Redesigning an antibody against MPB83

The target was the bacterial cell surface lipoprotein MPB83: MRAITTGTLALTAASMLAFAATPVMACSSCGCSSSDGHDKKKADIVDTAVSAGKFKTLVAAVTTAELVSVLKSDGPFTVLAPTDAAFDKLPHGTVDSLLKPENREQLVSILTYHVIAGEIEASAAIKAGEATTLQGGELEFSVESADGKLMAMVNDINIVYTDIETSNGIIHVIDEVLIPEAE

The starting binder was an antibody Fv: VH: EVQLVQSGAEVKKPGASVKVSCKASGYTSSFAWIHWVRQAPGQGLEWIGGINAAVGITKYRQKFQGRVTMTADTSTSTVYMELSSLRSEDTAVYYCARGLLPFSVPLGDDGFDVWGQGTLVTVSS VL: DVQVTQSPSSLSASVGDRVTITCRSSQSIRHSKRRYYHSWYLHKPGKAPQLLIYEISKRASGVPDRFSGSGSGTDFTLTISSLQPEDFATYYCMQSRGVRSTFGQGTKVEIK

Predicted complex (target, then binder):
């Protein structure tokens, strides 16, 4: 894992298995050199989220908001990715409402609040204490200690897995949906 | 080298609308914010609002909410600011400027590092 | 609603003088956890504004080292250590939180 700082955060292993299952051609094979990190072997943020299988609602929302091409671009990006379970914590019918065409602007606002320009590891985010999102609002990063374990937080929401590398950025997995402040 | 080139001067009557363009050229971060700032005669600089062209998100100073609309055309790398219900006090030079929102890597400064040349808008009867 | 006040509103100075301009924002100390970005601009008639100082004290590219910025909390200062003929202009501070920005009212530096 290139330059990934994983030792300071509470982690769940489930998301790592999804990355490891990517059918990466193991050698940068091969014929011309042995360099690692070749772009054929890493999926971008969108394809990583699709292949992980736990971000179906997020992928559907990103598709409906027409943000797929943005998130597949060179970036780099840092994405705070809520799981399907995180979306289930929203009030009943919220996701269905956001996916309606008349709510596209609100959907884009919520989704871009999960995206930071730049490749930002969890340790760097915590050291900075905050970041401005593509939505223009701020996220606040912290660490909390509970039961002798350090937990990374964003807006008081758990970051349950950090520092998932992709070809165009980093994914951090969160267990609730981030909602921007009303304007 | 990034450059911002604005549309030409406009003369408008009270109650009309004006739409000023700001075209980016050269390499630019696709996620930079383009801000609009004006200066009325004898007055200081006043921030109007900004747009992230890649995602279409806008933020407006409350004073302009309801009168200003910012849009982007990514195919031409152009941002537009439209100000409606013009009054004589809207006579000003209008600037676009690039603002970057750095985090762990300085992609540019948190200030406005690239400015357009300005567009004079005159509102008179 | 952040207000940013510069002092003085104008001053007269000679080439070689040390010039100090101050900037005060309205946010209180209880917002000290939140990061506010503070920058300084030079503006001459007929030209676009020019970034001088960002992040309180960092000089923008190509800005001479006679320009310096400092400050903390609500009080910020631009200093020109030895005024040059090209430095006669109006100076603005700006405070930003995220994308939202507020300019001070400006300080005109005139030749004596």
């Amino acid at each position: 894992m290139r330059a990934i700082t994983t030792g300071t955060l509470a982690l769940t292993a489930a998301s790592m298995l999804a990355f490891a299952a990517t059918p990466v051609m193991a050698c940068s094979s091969c014929g011309c050199s042995s360099s690692d990190g070749h772009d054929k072997k890493k999926a971008d943020i969108v394809d990583t989220a699709v292949s992980a299988g736990k971000f179906k609602t997020l992928v559907a929302a990103v598709t409906t908001a027409e943000l797929v091409s943005v998130l597949k671009s060179d970036g780099p990006f840092t994405v705070l990715a809520p799981t399907d379970a995180a979306f289930d914590k929203l009030p009943h019918g919220t996701v269905d409402s956001l996916l309606k065409p008349e709510n596209r602007e609100q959907l884009v606002s919520i989704l871009t609040y999960h995206v930071i320009a730049g490749e930002i590891e969890a340790s760097a985010a915590i050291k900075a204490g905050e970041a401005t999102t593509l939505q223009g609002g701020e996220l606040e990063f912290s660490v909390e200690s509970a039961d002798g374990k350090l937990m990374a937080m964003v807006n008081d929401i758990n970051i349950v897995y950090t520092d998932i590398e992709t070809s165009n950025g980093i994914i951090h997995v969160i267990d609730e949906v981030l909602i921007p402040e009303a304007e | 080298e990034v450059q911002l080139v604005q549309s030409g001067a406009e003369v408008k009557k009270p109650g009309a609308s004006v739409k000023v363009s700001c075209k980016a050229s050269g390499y630019t971060s696709s996620f930079a914010w383009i801000h609009w700032v004006r200066q009325a005669p004898g007055q200081g600089l006043e921030w109007i609002g900004g747009i992230n062209a890649a995602v279409g998100i806008t933020k407006y100073r409350q004073k302009f909410q309801g009168r200003v609309t910012m849009t982007a055309d990514t195919s031409t790398s152009t941002v537009y600011m439209e100000l409606s219900s013009l009054r004589s006090e809207d006579t000003a030079v209008y600037y676009c400027a690039r603002g970057l929102l750095p985090f762990s890597v300085p992609l540019g400064d948190d200030g406005f590092d690239v400015w357009g040349q300005g567009t004079l808008v005159t509102v008179s009867s | 609603d952040v207000q940013v006040t510069q002092s003085p509103s104008s001053l007269s100075a000679s080439v070689g003088d040390r010039v100090t301009i101050t900037c005060r924002s309205s946010q209180s100390i209880r917002h000290s956890k939140r990061r506010y970005y503070h920058s300084w601009y030079l503006h001459k008639p007929g030209k676009a504004p020019q970034l001088l100082i960002y992040e309180i004290s960092k000089r923008a590219s190509g800005v001479p080292d006679r320009f310096s910025g400092s400050g903390s909390g609500t009080d910020f200062t631009l200093t020109i250590s030895s005024l040059q003929p090209e430095d006669f202009a109006t100076y603005y501070c700006m405070q930003s939180r995220g994308v939202r920005s507020t300019f001070g009212q400006g300080t005109k530096v005139e030749i004596k």

The site had a largely uncharged region around target L134, Q135 and G136, and an acidic region formed by E130, E138, E140 and E183. Heavy-chain F31, W33 and I57 rested on the first, while light-chain R34, R35, R97 and R100 and heavy-chain K59 made salt bridges with the second.

Numbering ran sequentially along each chain, and residues given without a chain name belong to the target. Structures and outcomes were computed rather than measured, with each change judged by how a predictive model rated the interface. Every mutant was made from the best design so far, the parent, and compared with it.

The first replacement was heavy-chain I57L, and predicted affinity fell. The isoleucine, in CDR-H2, had lain against target V108, S109 and Q135. Leucine is the same size but branches differently, so shape may have mattered, although the mutant could not be placed reliably enough to tell.

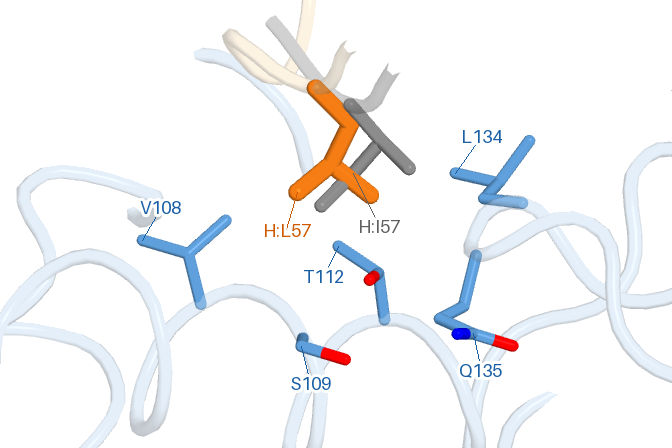
Heavy-chain I57L is shown with the old side chain in gray, the new in orange, and target residues including V108, S109 and Q135 in blue. Each close-up shows one of several predicted models, with close polar atoms joined by dashes; the discussion ignores those that don't recur across predictions.

Heavy-chain F31W and N52F together scored far below the parent. The original phenylalanine had contacted target A117 and L134, and the asparagine had grazed L134. Both replacements added bulk near the same leucine, which suggested crowding, but no dependable pose emerged and neither could be blamed alone.

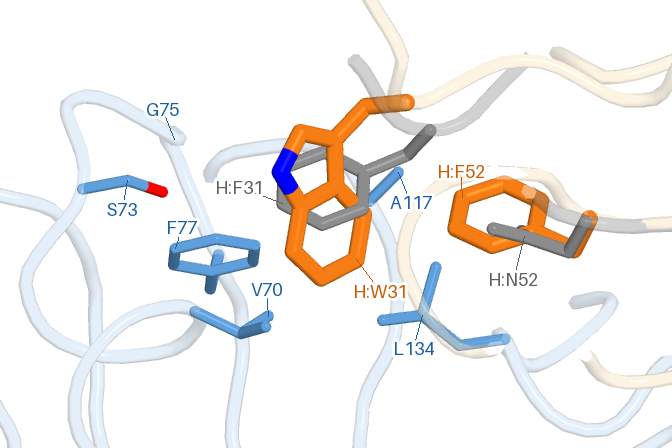
Heavy-chain F31W and N52F are overlaid on the parent's pose, near target F77, A117 and L134.

Pairing heavy-chain I57V with light-chain R34K gave a better predicted binder, which became the parent. The valine kept isoleucine's branching close to the backbone and sat against target T112 and Q135, while heavy-chain V105 reached I120. The lysine gave up a salt bridge to E140, and light-chain R35 lost its bridge to E130. Improved packing may have outweighed those losses, but the two replacements were never separated.

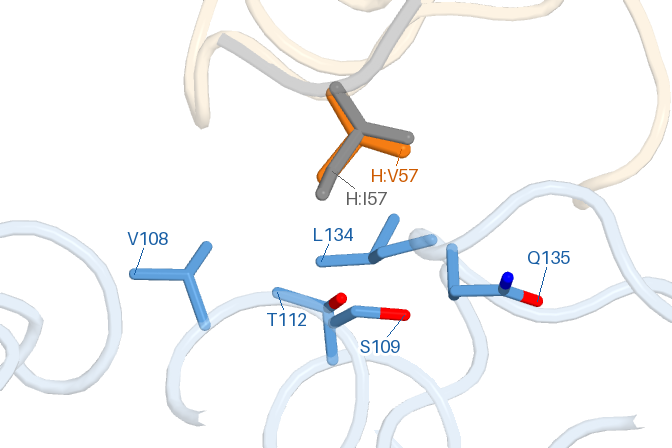
Heavy-chain I57V is shown among target V108, T112 and Q135.

With heavy-chain F103K, in CDR-H3, predicted affinity rose, and the replacement was kept. The phenylalanine had only brushed target G118, and the lysine found no lasting partner. The gain seemed indirect: heavy-chain F31 traded contact with A117 for L134, heavy-chain N52 formed a hydrogen bond to the L134 backbone, and the backbone of heavy-chain G108 bonded to T132.

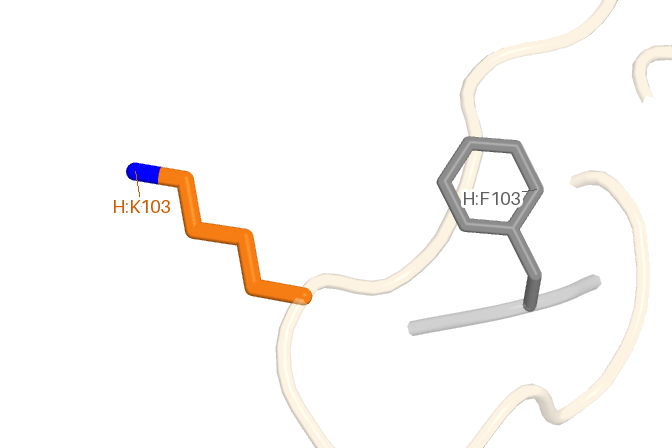
Heavy-chain F103K is shown with the earlier binder laid onto the new pose.

Light-chain K33N, in CDR-L1, scored below the parent. The lysine had made only glancing contact with target E130, as the asparagine did with E140. Removing a positive charge beside these acids may have weakened a longer-range attraction. Heavy-chain N52 also lost its bond to L134, although heavy-chain V55 gained contact there.

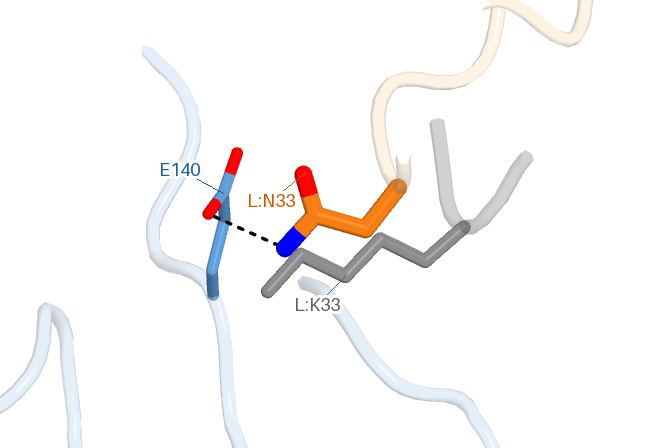
Light-chain K33N is shown beside target E140.

Heavy-chain L101I with light-chain R97L made a poorer predicted binder. Neither side chain at heavy-chain 101 held a consistent contact. The arginine, in CDR-L3, had formed a salt bridge with target E130 and leaned on E138, whereas leucine merely skimmed E138. The missing charge was the likelier cause, though the heavy-chain N52 bond disappeared too.

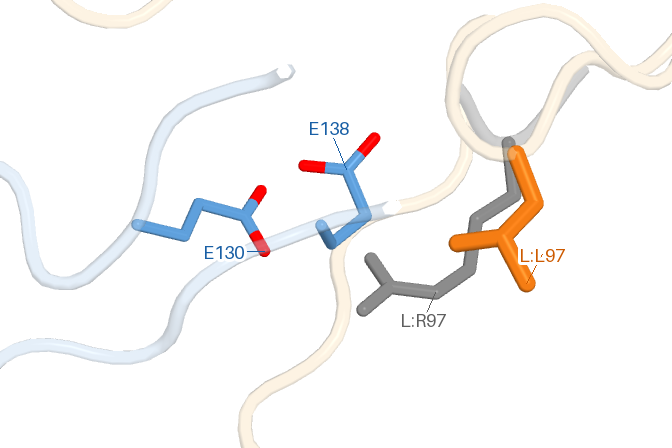
Light-chain R97L is shown with target E130 and E138.

When heavy-chain K103A accompanied light-chain R97L, predicted affinity fell. The alanine, like the lysine before it, had no stable hold on the target. This time the leucine did rest against E138, but a hydrocarbon side chain could not replace the salt bridge to E130. The heavy-chain N52 bond was again lost.

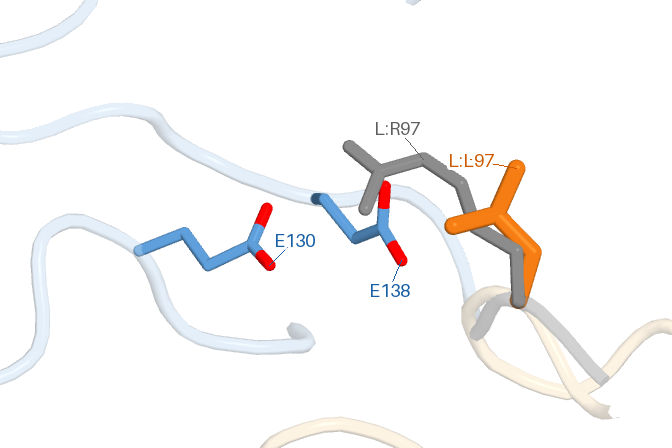
Target E130 and E138 are drawn around light-chain R97L.

The mutant carrying heavy-chain A54G and S104D scored above the parent and took its place. Local contacts did not explain this, since the two positions stayed at the fringes of target V70 and I120, respectively. Elsewhere, heavy-chain V55 met L134, heavy-chain V105 met A124, and light-chain R97 added a salt bridge to E138. One or both replacements may have let the loops settle differently.

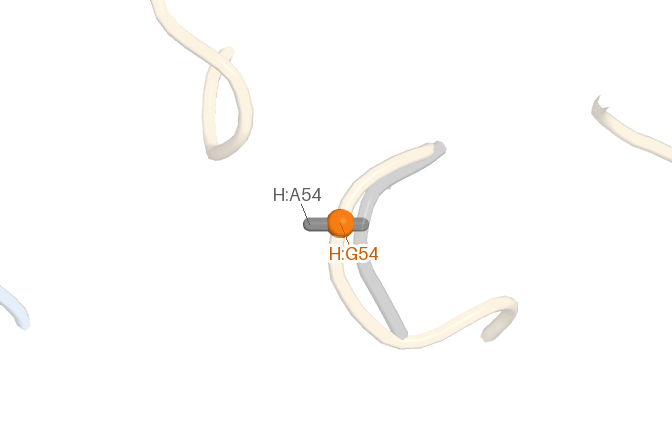
Heavy-chain A54G is shown in close-up.

Light-chain V99Y left predicted affinity about where it was, and the parent stayed. The larger tyrosine retained valine's contact with target G136 and extended to T132. However, heavy-chain W33 came away from Q135 and G136, and heavy-chain N52 lost its bond. Gains here and in the heavy-chain loops apparently balanced the losses.

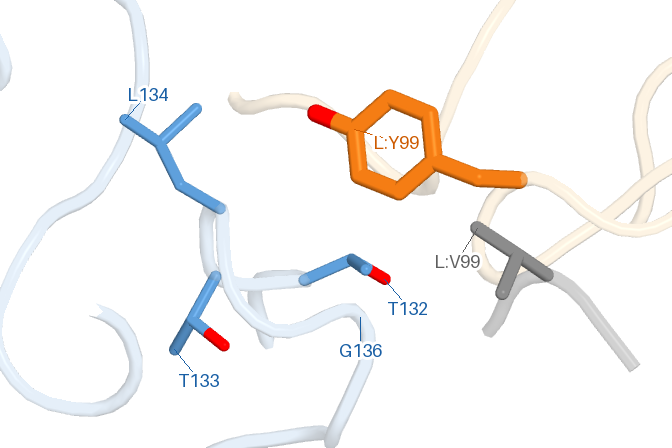
Light-chain V99Y is shown near target T132 and G136.

Heavy-chain P106S scored roughly level with the parent and was not adopted. The proline had lain against target I116 and shared a backbone hydrogen bond with T132, while serine only grazed A128. Those CDR-H3 contacts therefore appeared dispensable.

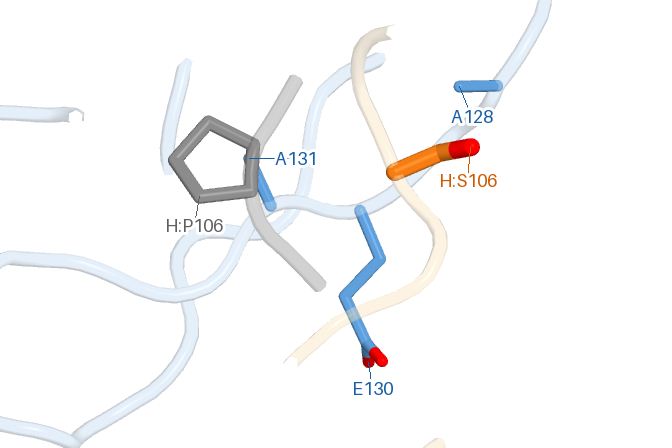
Heavy-chain P106S is shown near target A128, E130 and A131, with the earlier binder laid onto the new pose.

Combining heavy-chain P106L with light-chain Y37F lowered predicted affinity. The leucine kept the backbone bond to target T132 and covered I120, A128 and A131, but heavy-chain V105 lost I120, A124 and A128, as though the neighbors competed for one hydrophobic patch. The light-chain replacement removed a hydroxyl and a faint contact with E130. Either change could have been responsible.

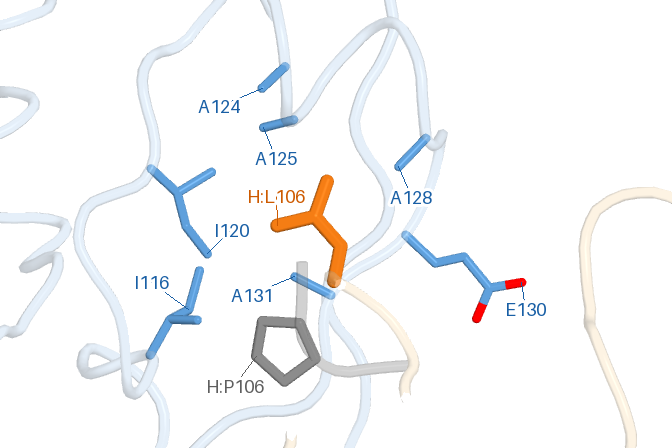
Heavy-chain P106L is shown among target I116, I120, A128 and A131.

Heavy-chain G54H plus light-chain S32R produced a much poorer predicted binder. The arginine exchanged serine's hydrogen bond to target E140 for packing there and a salt bridge to D156. The histidine, like the glycine, hardly met V70, but heavy-chain F31 lost its contact with that valine. Extra bulk in CDR-H2 may have disturbed the fit, though the contacts did not account for so large a drop.

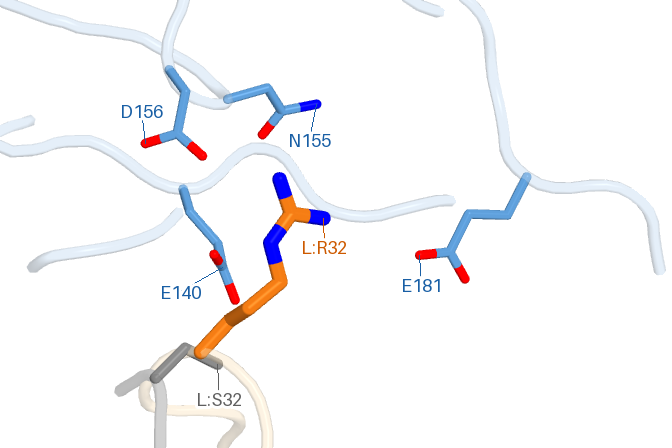
Light-chain S32R is shown with target E140, N155, D156 and E181.

Heavy-chain P106S and light-chain R97L together scored below the parent. Neither new residue engaged the target steadily, and the arginine's salt bridges to E130 and E138 were gone, as was the heavy-chain N52 bond. Because the serine alone had been tolerated in this same parent, the comparison pointed to loss of the arginine.

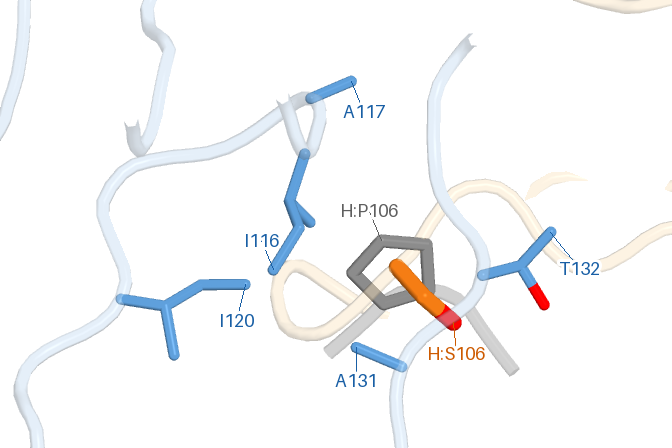
Heavy-chain P106S is shown beside target I116, I120 and T132.

Light-chain G98T made little difference to predicted affinity and was not kept. Glycine's backbone hydrogen bond to target E138 gave way to threonine resting on G137. Neighboring light-chain R97 lost both its salt bridges, so the contacts left the even outcome unexplained. Perhaps a positive charge near the acids mattered more than any exact pairing.

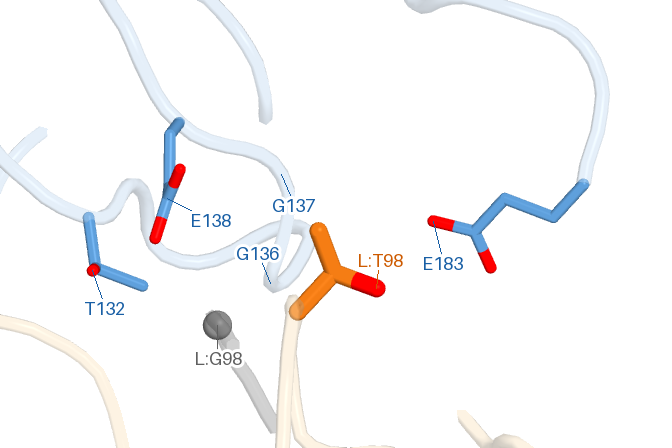
Light-chain G98T is shown near target G136, G137 and E138.

With heavy-chain S30P and D109G, predicted affinity rose, and both were carried forward. Heavy-chain position 30 had no persistent contact before or after, and the glycine only brushed target T132. CDR-H3 nevertheless rearranged: heavy-chain L107 took over I120 and A128 from heavy-chain V105 and made a backbone hydrogen bond with T132. Proline might have stiffened CDR-H1, or glycine might have freed CDR-H3 while removing a negative charge near an acidic surface.

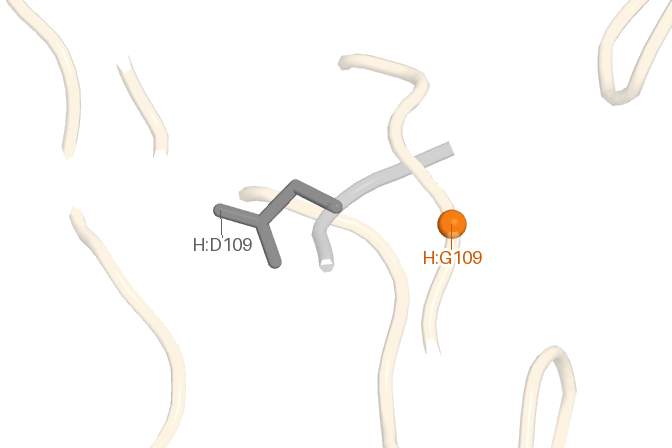
Heavy-chain D109G is shown with the earlier binder superimposed on the new pose.

Heavy-chain K103A on its own scored about the same as the parent, which was retained. Neither residue had a regular target partner, although heavy-chain L107 lost its backbone bond and light-chain K33 lost its contacts with E140 and D156. The earlier gain at this position thus probably came from removing phenylalanine more than from adding lysine.

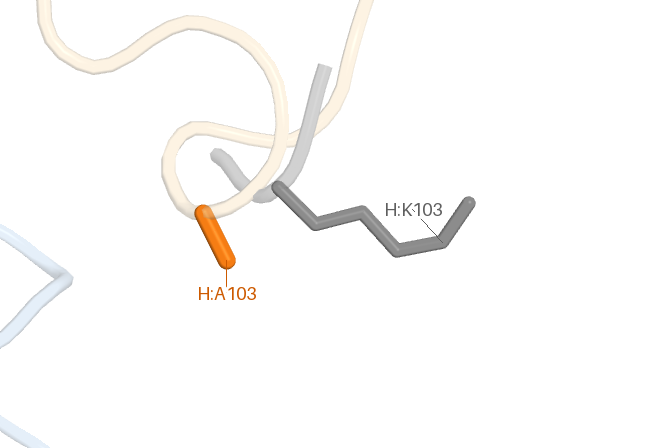
Heavy-chain K103A is shown in close-up.

The best design overall carried heavy-chain S30P, A54G, I57V, F103K, S104D and D109G with light-chain R34K. It was a far better predicted binder than the start, with a confidently modelled interface.

Its sequence was: VH: EVQLVQSGAEVKKPGASVKVSCKASGYTSPFAWIHWVRQAPGQGLEWIGGINAGVGVTKYRQKFQGRVTMTADTSTSTVYMELSSLRSEDTAVYYCARGLLPKDVPLGGDGFDVWGQGTLVTVSS VL: DVQVTQSPSSLSASVGDRVTITCRSSQSIRHSKKRYYHSWYLHKPGKAPQLLIYEISKRASGVPDRFSGSGSGTDFTLTISSLQPEDFATYYCMQSRGVRSTFGQGTKVEIK

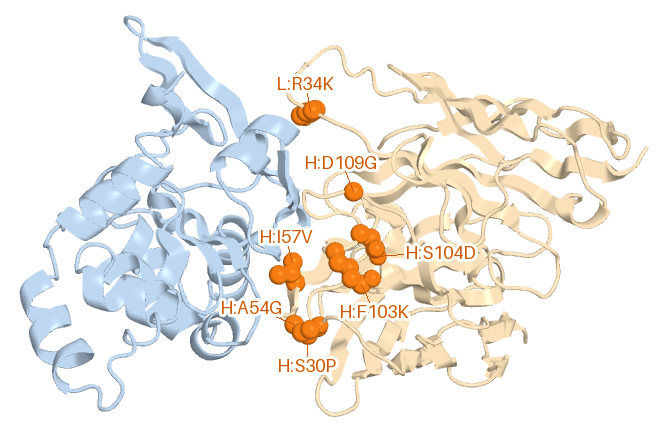
The final complex is shown with the target in pale blue, the binder in pale orange, and side chains that differ from the start as orange spheres.

The predictions favored positive charge facing the acidic region of MPB83. Light-chain R97 was the clearest case: it ended up bridging target E130, E138 and E140, and every mutant with leucine there fared worse. Light-chain K33 paired with D156, light-chain R35 and Y37 met E130, and light-chain R100 and heavy-chain K59, never varied, paired with E183.

Around target L134 and Q135, the favored design used aromatic heavy-chain F31 and W33, compact heavy-chain V55 and V57, and a hydrogen bond from heavy-chain N52. In CDR-H3, it placed hydrophobic heavy-chain L107 on I120 and A128, with its backbone bonded to T132. Glycines at heavy-chain 54 and 109 accompanied gains, though neither was tested alone.

The predictions argued against neutralizing light-chain K33 or R97, against leucine at heavy-chain 57 or phenylalanine at heavy-chain 103, and, more tentatively, against added bulk at heavy-chain 31, 52 and 54.